# Mutations in a minibinder against a MarR family regulator

A tyrosine stood out on the target surface, presenting an aromatic ring and a polar hydroxyl amid leucine, methionine and tryptophan side chains. Another helix of the site carried a row of arginines. The target was a DNA-binding MarR family transcriptional regulator from Actinomycetes, and the binder was a helical protein of 76 residues.

Target sequence: MKGSTTTPATPLDDDALAAGWRDLMQRYQRLSCTLDRTLMSEHELTSSEFNVLEALCVAEPAELKMADLGTRVHLTQSALSRLVGRLEEAGLVHREMCPKDRRAVFARVTDSGRARYAEARPTQRSVLRAEVEAAEAPSTNAFLEACAALPADPADSSSS

Starting binder sequence: SSYSAIKRDLLDYMRVFERLNDPENLEAAKRLYEKVEKAEKKAEEEGKVDELELDDFFQDVYLLLGKIVEKVMARQ

The predicted pose of the binder on its target:
């Protein structure tokens, strides 16, 4: 006998999860906008440019293939190439052809890029800390709460 | 505390990564949670917070949130 219940929920098909996802996306976009505004105003960097500088500064050696960098900072290669081009024009990054793979390009942070990162880092961290500390239990994003309440076995939540 | 807020976010992210079938990022979130717990205990024992380390945890959490966003958008 077929029950009157709905099809199994997917991550984004359930109305509650879809609403939670929109709230999470809005929170993430607002945080990213605040980062961009603050970093541009105080340090002449976008948030994505800061993330590139950081990824390079923490690498050992302080260089990464463009493909690896794109994965780390969540950018397409075309968007990354334009962003790195701006950093290169500013003297913060250099691009070099990989000696072992002529089709691979490395990005490397310059001394000026390290200095810009060091100056911008406290600003960027302060914005992030404010966001995390403002997120209280009752004000936690509804999507994250809904996902946190869904155990690995969703059937258990219906039987309790 | 800042440590408690970070740990709460990470517990939520672990459940999201489980739901998304992302074992690599689930493990990354678990490892970060353990690092935060160790740092919290050390701060309690020493009576001082390593502010640079704590600041790096905020960045690590933000990067994991970006991974969640990327994964959900890829399923759209």
């Amino acid at each position: 006998m077929k029950g009157s219940t709905t099809t199994p929920a997917t991550p984004l098909d359930d109305d509650a999860l879809a609403a939670g996802w929109r709230d999470l996306m809005q929170r993430y976009q607002r945080l990213s906008c605040t980062l961009d505004r603050t970093l541009m105003s105080e340090h002449e960097l976008t948030s994505s440019e800061f993330n590139v500088l950081e990824a390079l500064c923490v690498a050992e050696p302080a260089e990464l293939k463009m493909a690896d960098l794109g994965t780390r900072v969540h950018l397409t290669q075309s968007a990354l190439s334009r962003l790195v081009g701006r950093l290169e024009e500013a003297g913060l990054v250099h691009r070099e052809m990989c000696p072992k793979d002529r089709r691979a390009v490395f990005a490397r942070v310059t001394d000026s890029g390290r200095a810009r990162y060091a100056e911008a880092r406290p600003t960027q961290r302060s914005v992030l800390r404010a966001e995390v500390e403002a997120a209280e239990a009752p004000s936690t994003n509804a999507f994250l709460e809904a996902c946190a309440a869904l155990p690995a076995d969703p059937a258990d939540s219906s039987s309790s | 505390s800042s440590y408690s807020a970070i740990k709460r976010d990470l517990l939520d992210y672990m459940r999201v990564f489980e739901r998304l079938n992302d074992p690599e990022n689930l493990e990354a979130a678990k490892r970060l949670y353990e690092k935060v717990e160790k740092a919290e205990k050390k701060a309690e024992e020493e009576g001082k917070v390593d502010e640079l380390e704590l600041d790096d945890f905020f960045q690590d959490v933000y990067l994991l949130l970006g991974k969640i966003v990327e994964k959900v958008m890829a399923r759209q």

All structures and outcomes described here were computed, and none was tested experimentally.

In the starting model, binder helix 3 ran from the target's Arg121, Arg125 and Arg129, past its Tyr28, to its Trp21. Binder helix 1 lay along the target from Val132 to Ala148. Each mutant was made from the working design, meaning the best binder predicted up to that point, and was compared with it.

## Asp9Glu + Leu52Glu

Grafting Asp9Glu + Leu52Glu onto the starting binder improved its predicted grip on the target. In binder helix 1, Asp9 had lacked a stable partner, whereas Glu9, longer by one methylene, formed a salt bridge with target Arg27. Position 52 in helix 3 only grazed target Arg121 as either leucine or glutamate. The new bridge was a plausible source of the gain, although the mutations were not separated here. Binder Asp56 also came close to the like charge of target Glu54. This mutant became the working design.

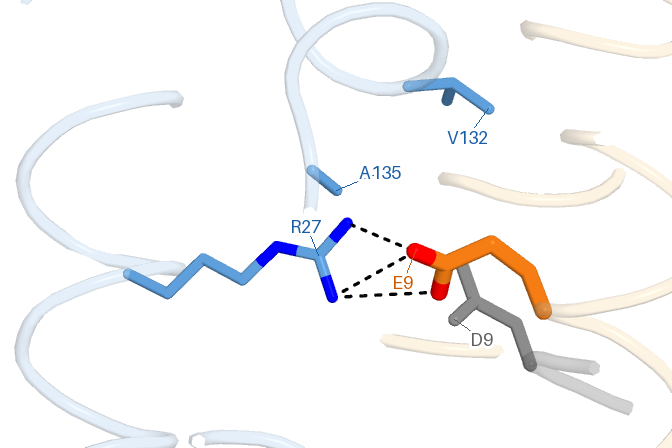
Asp9Glu is shown with target Arg27, Val132 and Ala135, with the old side chain in gray, the new one in orange and target residues in blue. Throughout, dashed lines are the polar contacts of just the one model drawn; the text counts only contacts that most of the models share.

## Ile6Tyr + Ile68Val

Once Ile6Tyr + Ile68Val was introduced, predicted binding became weaker. Position 6 in binder helix 1 stayed in marginal contact with target Val132. In helix 3, Ile68 had rested against target Phe143, and the shorter valine did not keep that contact. The binder shifted, and its Val16 also left Phe143, while its Ser2 lost a hydrogen bond to target Glu133. Poorer hydrophobic coverage of Phe143 may have been responsible, but the bulky tyrosine could also have contributed. Neither mutation was kept.

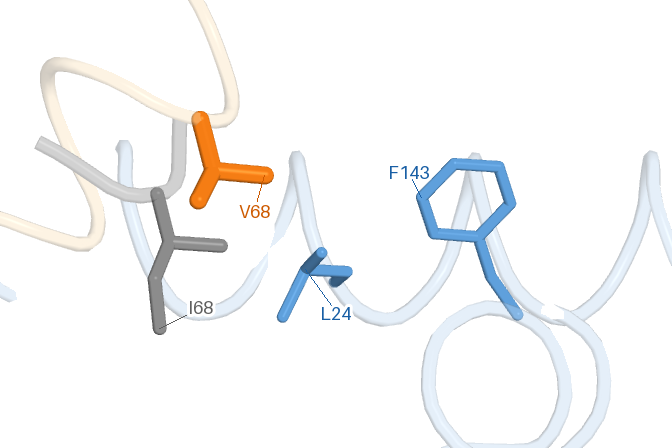
Ile68Val is shown with target Leu24 and Phe143.

## Arg8Leu + Glu51Gln

The computed effect of Arg8Leu + Glu51Gln on binding was about neutral. Binder position 8 had no lasting target contact in either form. In helix 3, Gln51 still lay against target Arg129, but the uncharged amide gave up the salt bridge. Changes elsewhere may have balanced out: among them, binder Glu70 gained a hydrogen bond to target His74 and binder Ser2 lost its bond to target Glu133. The working design was unchanged.

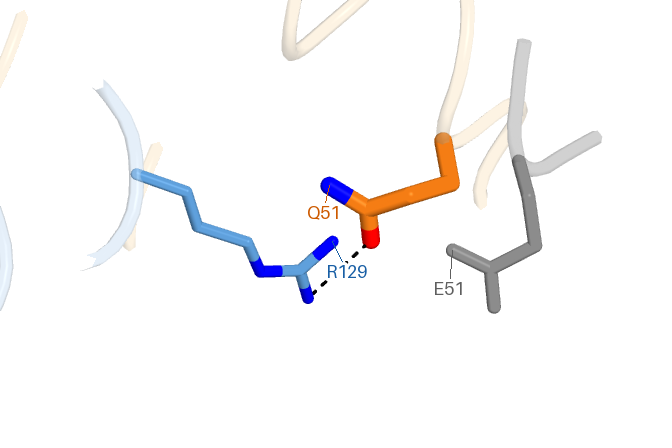
Glu51Gln is shown with target Arg129.

## Gln59His + Leu63Ser

Against the target, the Gln59His + Leu63Ser mutant was predicted to perform worse than the working design. Gln59, in binder helix 3, had hydrogen-bonded to target Asn51, Glu54 and Gln124. Histidine stayed against target Arg125 and Leu128 but retained only the bond to Glu54, suggesting that a flexible amide served this polar cluster better than a ring. Ser63 also gave up leucine's faint contacts with target Asn51, Arg72 and His74, so the cost could not be assigned to one position. The pair was dropped.

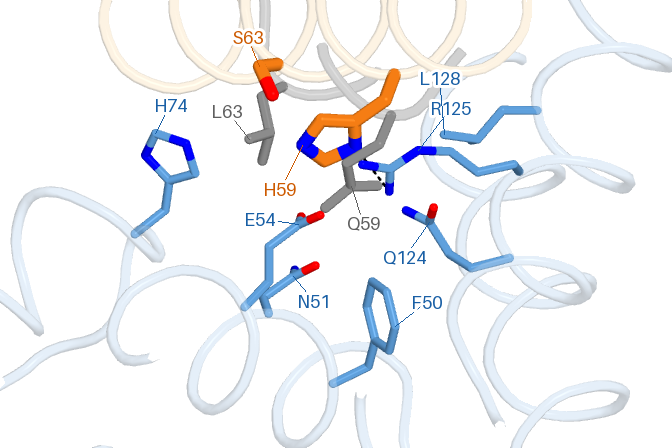
Gln59His + Leu63Ser is shown with target Phe50, Asn51, Glu54, His74, Gln124, Arg125 and Leu128.

## Leu65Val

Placing Leu65Val in the working design loosened its modelled grip. Both side chains met target Tyr28 from binder helix 3, so no lost partner explained the result. The shorter, β-branched valine may have covered the ring less well, and it is generally less suited to a helix. Leu65 was retained.

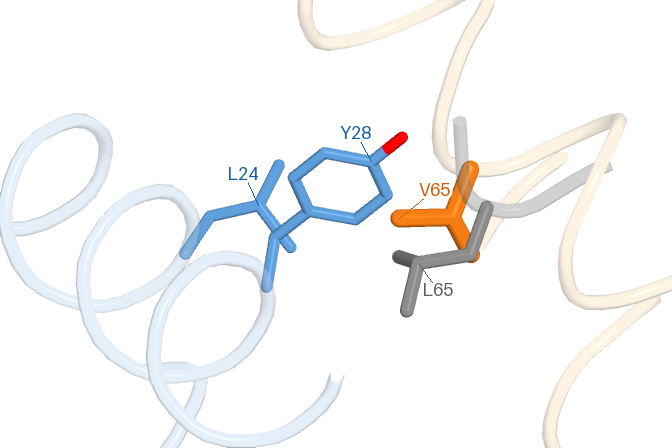
Leu65Val is shown with target Leu24 and Tyr28.

## Glu9Met

With Glu9Met introduced, the design became a weaker binder in the prediction. Methionine could not replace the salt bridge to target Arg27 and found no other consistent partner. Binder Ser2 and Val16 also lost their respective contacts with target Glu133 and Phe143. This single mutation suggested that position 9 needed charge as well as reach, and Glu9 stayed.

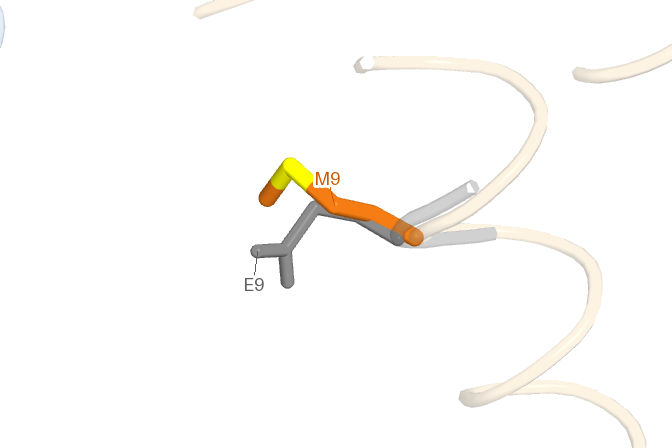
Glu9Met is shown with the old binder laid onto the new pose and no target residue near enough to be drawn.

## Phe58Pro + Val61Pro

The predicted effect of Phe58Pro + Val61Pro was strongly unfavorable. Binder Phe58 had nestled against target Leu128, Arg129 and Val132, while binder Val61 had just reached Val132. The mutant could not be placed reliably on the target, so its contacts were unknown. Proline lacks the backbone NH needed for helical hydrogen bonding, and the pair probably distorted helix 3 as well as removing the aromatic ring. Both were discarded.

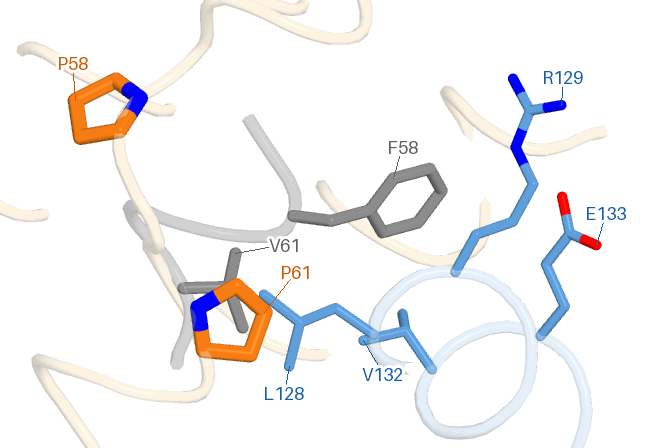
Phe58Pro + Val61Pro is shown laid onto the earlier design's pose, with target Leu128, Arg129, Val132 and Glu133.

## Glu9Trp

The Glu9Trp mutant performed worse than the working design in the computed comparison. The indole leaned on target Ala135, but the salt bridge to target Arg27 was gone. Contact with so small a side chain apparently did not repay the loss of the charge pair, and the binder kept Glu9.

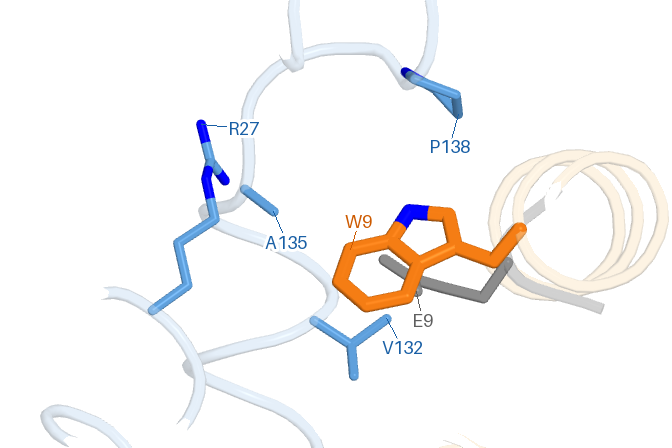
Glu9Trp is shown with target Arg27, Val132, Ala135 and Pro138.

## Arg8His + Asp55Met

Adding Arg8His + Asp55Met to the working design tightened its predicted hold. Binder position 8 again had no regular partner. In helix 3, Asp55 had formed a salt bridge with target Arg129 and a backbone hydrogen bond with target Arg125. Met55 instead lay along both arginines, whose aliphatic stems can accommodate a flexible nonpolar neighbor.

Binder helix 1 also gained contacts: Ser2 hydrogen-bonded to target Arg129, Ala5 met target Glu136 and Tyr13 met target Leu144. Binder Tyr62 lost its hydrogen bond to target Ser32. The added packing may have outweighed the polar losses, although neither mutation was tested alone. Both were carried forward.

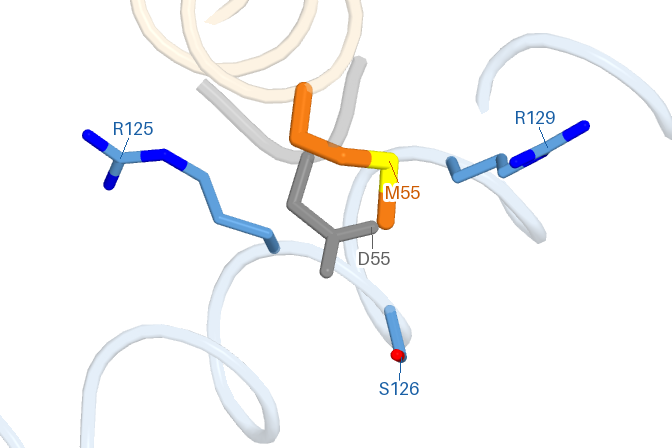
Asp55Met is shown with target Arg125, Ser126 and Arg129.

## Glu52Asp

Once Glu52Asp was introduced, predicted binding became far weaker. By this stage binder Glu52 formed a salt bridge with target Arg121, and the shorter aspartate formed one too. The contacts therefore did not explain the large loss. Glu52 was kept.

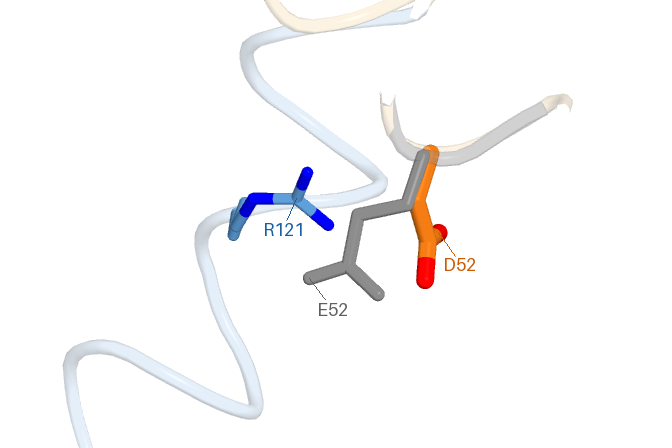
Glu52Asp is shown with target Arg121.

## Arg15Met + Phe58Tyr

The modelled effect of Arg15Met + Phe58Tyr was unfavorable for binding. In binder helix 1, Met15 lost the contact that arginine had made with target Ala148. Tyr58 preserved the packing of phenylalanine and added a hydrogen bond to target Glu133, which in turn lost contact with binder Ala5. Either mutation could have carried the cost, and the extra hydrogen bond was not enough to offset it. The pair was set aside.

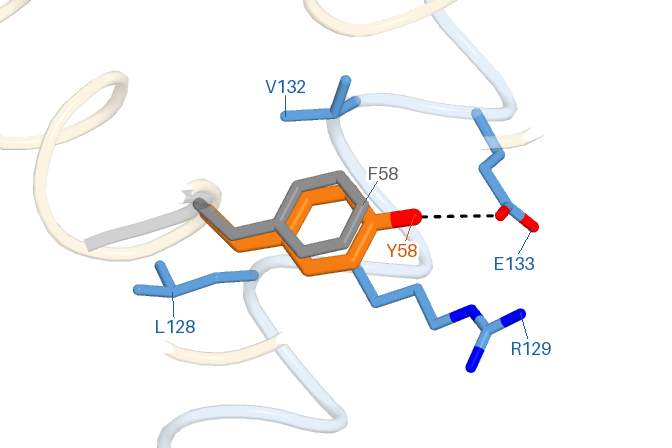
Phe58Tyr is shown with target Leu128, Arg129, Val132 and Glu133.

## Ala5Ser + Met55Asp

Against the target, the Ala5Ser + Met55Asp mutant was predicted to fare far worse than the working design. Ala5, in binder helix 1, had fitted against target Val132, Glu133 and Glu136, whereas the more polar serine only brushed Val132. Asp55 restored the salt bridge to target Arg129 but lost methionine's packing against it. The result was consistent with a preference for nonpolar contact at either or both positions. Ala5 and Met55 remained.

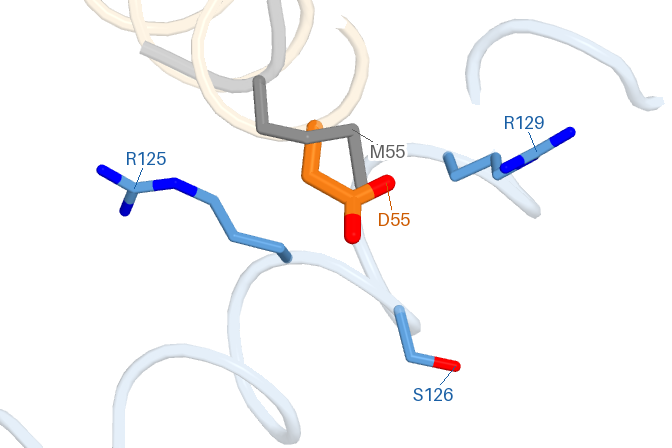
Met55Asp is shown with target Arg125, Ser126 and Arg129.

## Ala5Phe + Glu70Leu

Grafting Ala5Phe + Glu70Leu onto the working design greatly loosened its predicted grip. No dependable binding arrangement emerged, so only the former contacts offered clues. A phenyl ring may have been too large for the space around binder Ala5. Glu70, in helix 3, had been only lightly in touch with target His74, although a cost from its replacement could not be excluded. Neither mutation was adopted.

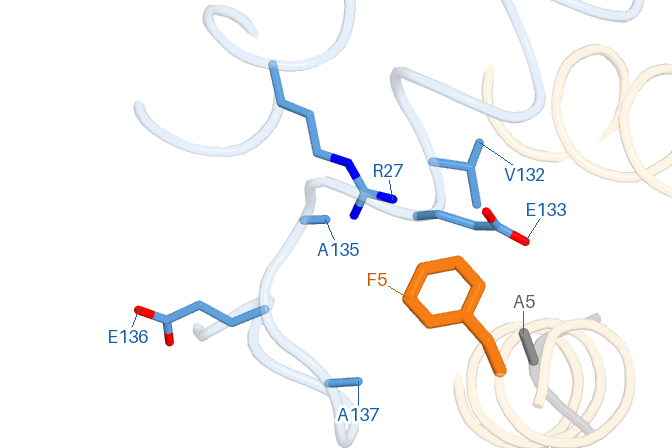
Ala5Phe is shown with target Arg27, Val132, Glu133, Ala135, Glu136 and Ala137.

## Gly66Glu

With Gly66Glu in place, the design became a tighter binder in the model. Glycine, lacking a side chain, had scarcely reached target Tyr28 from binder helix 3. Glutamate both lay against the tyrosine and hydrogen-bonded to it. These contacts probably accounted for the gain, perhaps helped by glutamate's greater tendency to form helices. This mutant became the working design.

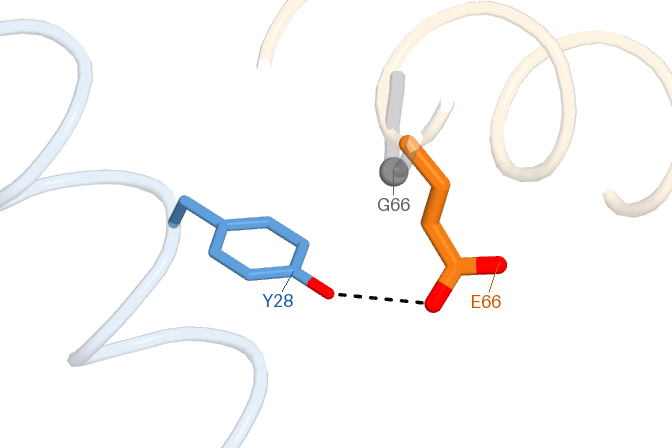
Gly66Glu is shown with target Tyr28.

## Tyr62Leu + Val69Ile

The computed effect of Tyr62Leu + Val69Ile on binding was highly unfavorable. Tyr62, in binder helix 3, had spanned target Tyr28, Leu31, Leu35 and Leu128, whereas leucine reached only Tyr28 and Leu31. Ile69 kept valine's contacts with target Met25 and Tyr28. The binder moved, gaining a hydrogen bond from its Arg19 to the backbone of target Ala148 but losing contacts at its Ala5, Val16 and Met55. Loss of the bridging ring was a likely explanation, though it was not isolated. The pair was rejected.

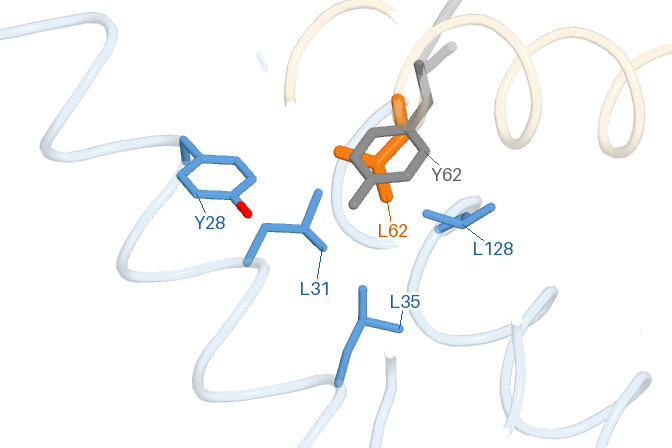
Tyr62Leu is shown with target Tyr28, Leu31, Leu35 and Leu128.

## Ala5Gln

The Ala5Gln mutant was predicted to perform worse than the working design. Glutamine lay against target Glu133 and hydrogen-bonded to its backbone, but gave up alanine's contacts with target Val132 and Glu136. In line with the serine and phenylalanine mutants, this suggested that binder position 5 suited a side chain both small and nonpolar. Ala5 was retained.

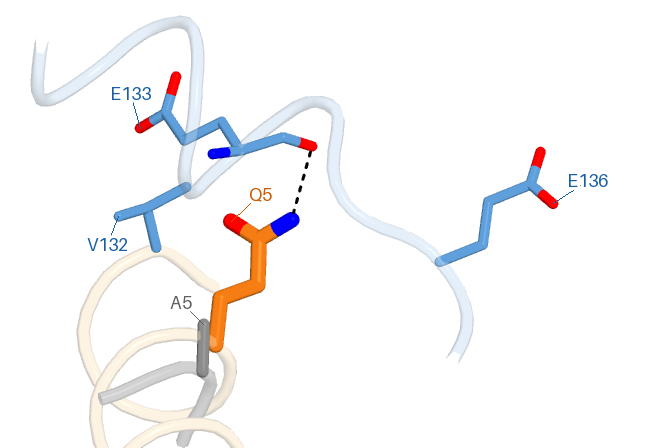
Ala5Gln is shown with target Val132, Glu133 and Glu136.

## Arg8His + Asp9Glu + Leu52Glu + Asp55Met + Gly66Glu

The best design combined these five mutations. It was predicted to be far better than the starting binder, and its interface was modelled with confidence.

Final binder sequence: SSYSAIKHELLDYMRVFERLNDPENLEAAKRLYEKVEKAEKKAEEEGKVDEEELMDFFQDVYLLLEKIVEKVMARQ

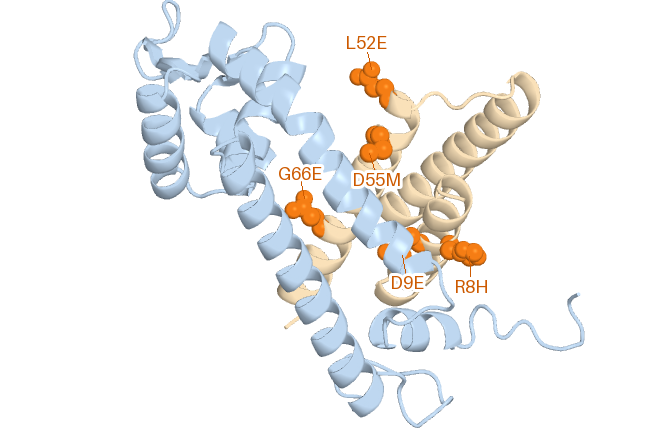
The whole final complex is shown with the target in pale blue, the binder in pale orange and the side chains that differ from the start as orange spheres.

Along binder helix 3, the predictions favored an aromatic center, with Phe58 against target Leu128, Arg129 and Val132, and Tyr62 reaching from target Tyr28 to Leu128. Between them, the amide of Gln59 bonded to target Glu54 and Gln124. Target Tyr28 was best served by leucine at binder position 65 and a hydrogen-bonding glutamate at 66. The target's arginines were met by acids at binder positions 51, 52 and 56 and by methionine at 55. Glutamate was strongly preferred to aspartate at 52, whereas the charge at 51 appeared dispensable.

On binder helix 1, the predictions favored a small nonpolar residue at 5 and an acid at 9 long enough to reach target Arg27. They argued against larger or polar residues at 5, hydrophobic residues at 9 and valine at 65. Paired mutations also cautioned against prolines within helix 3, histidine at 59 and smaller side chains at 62 and 68.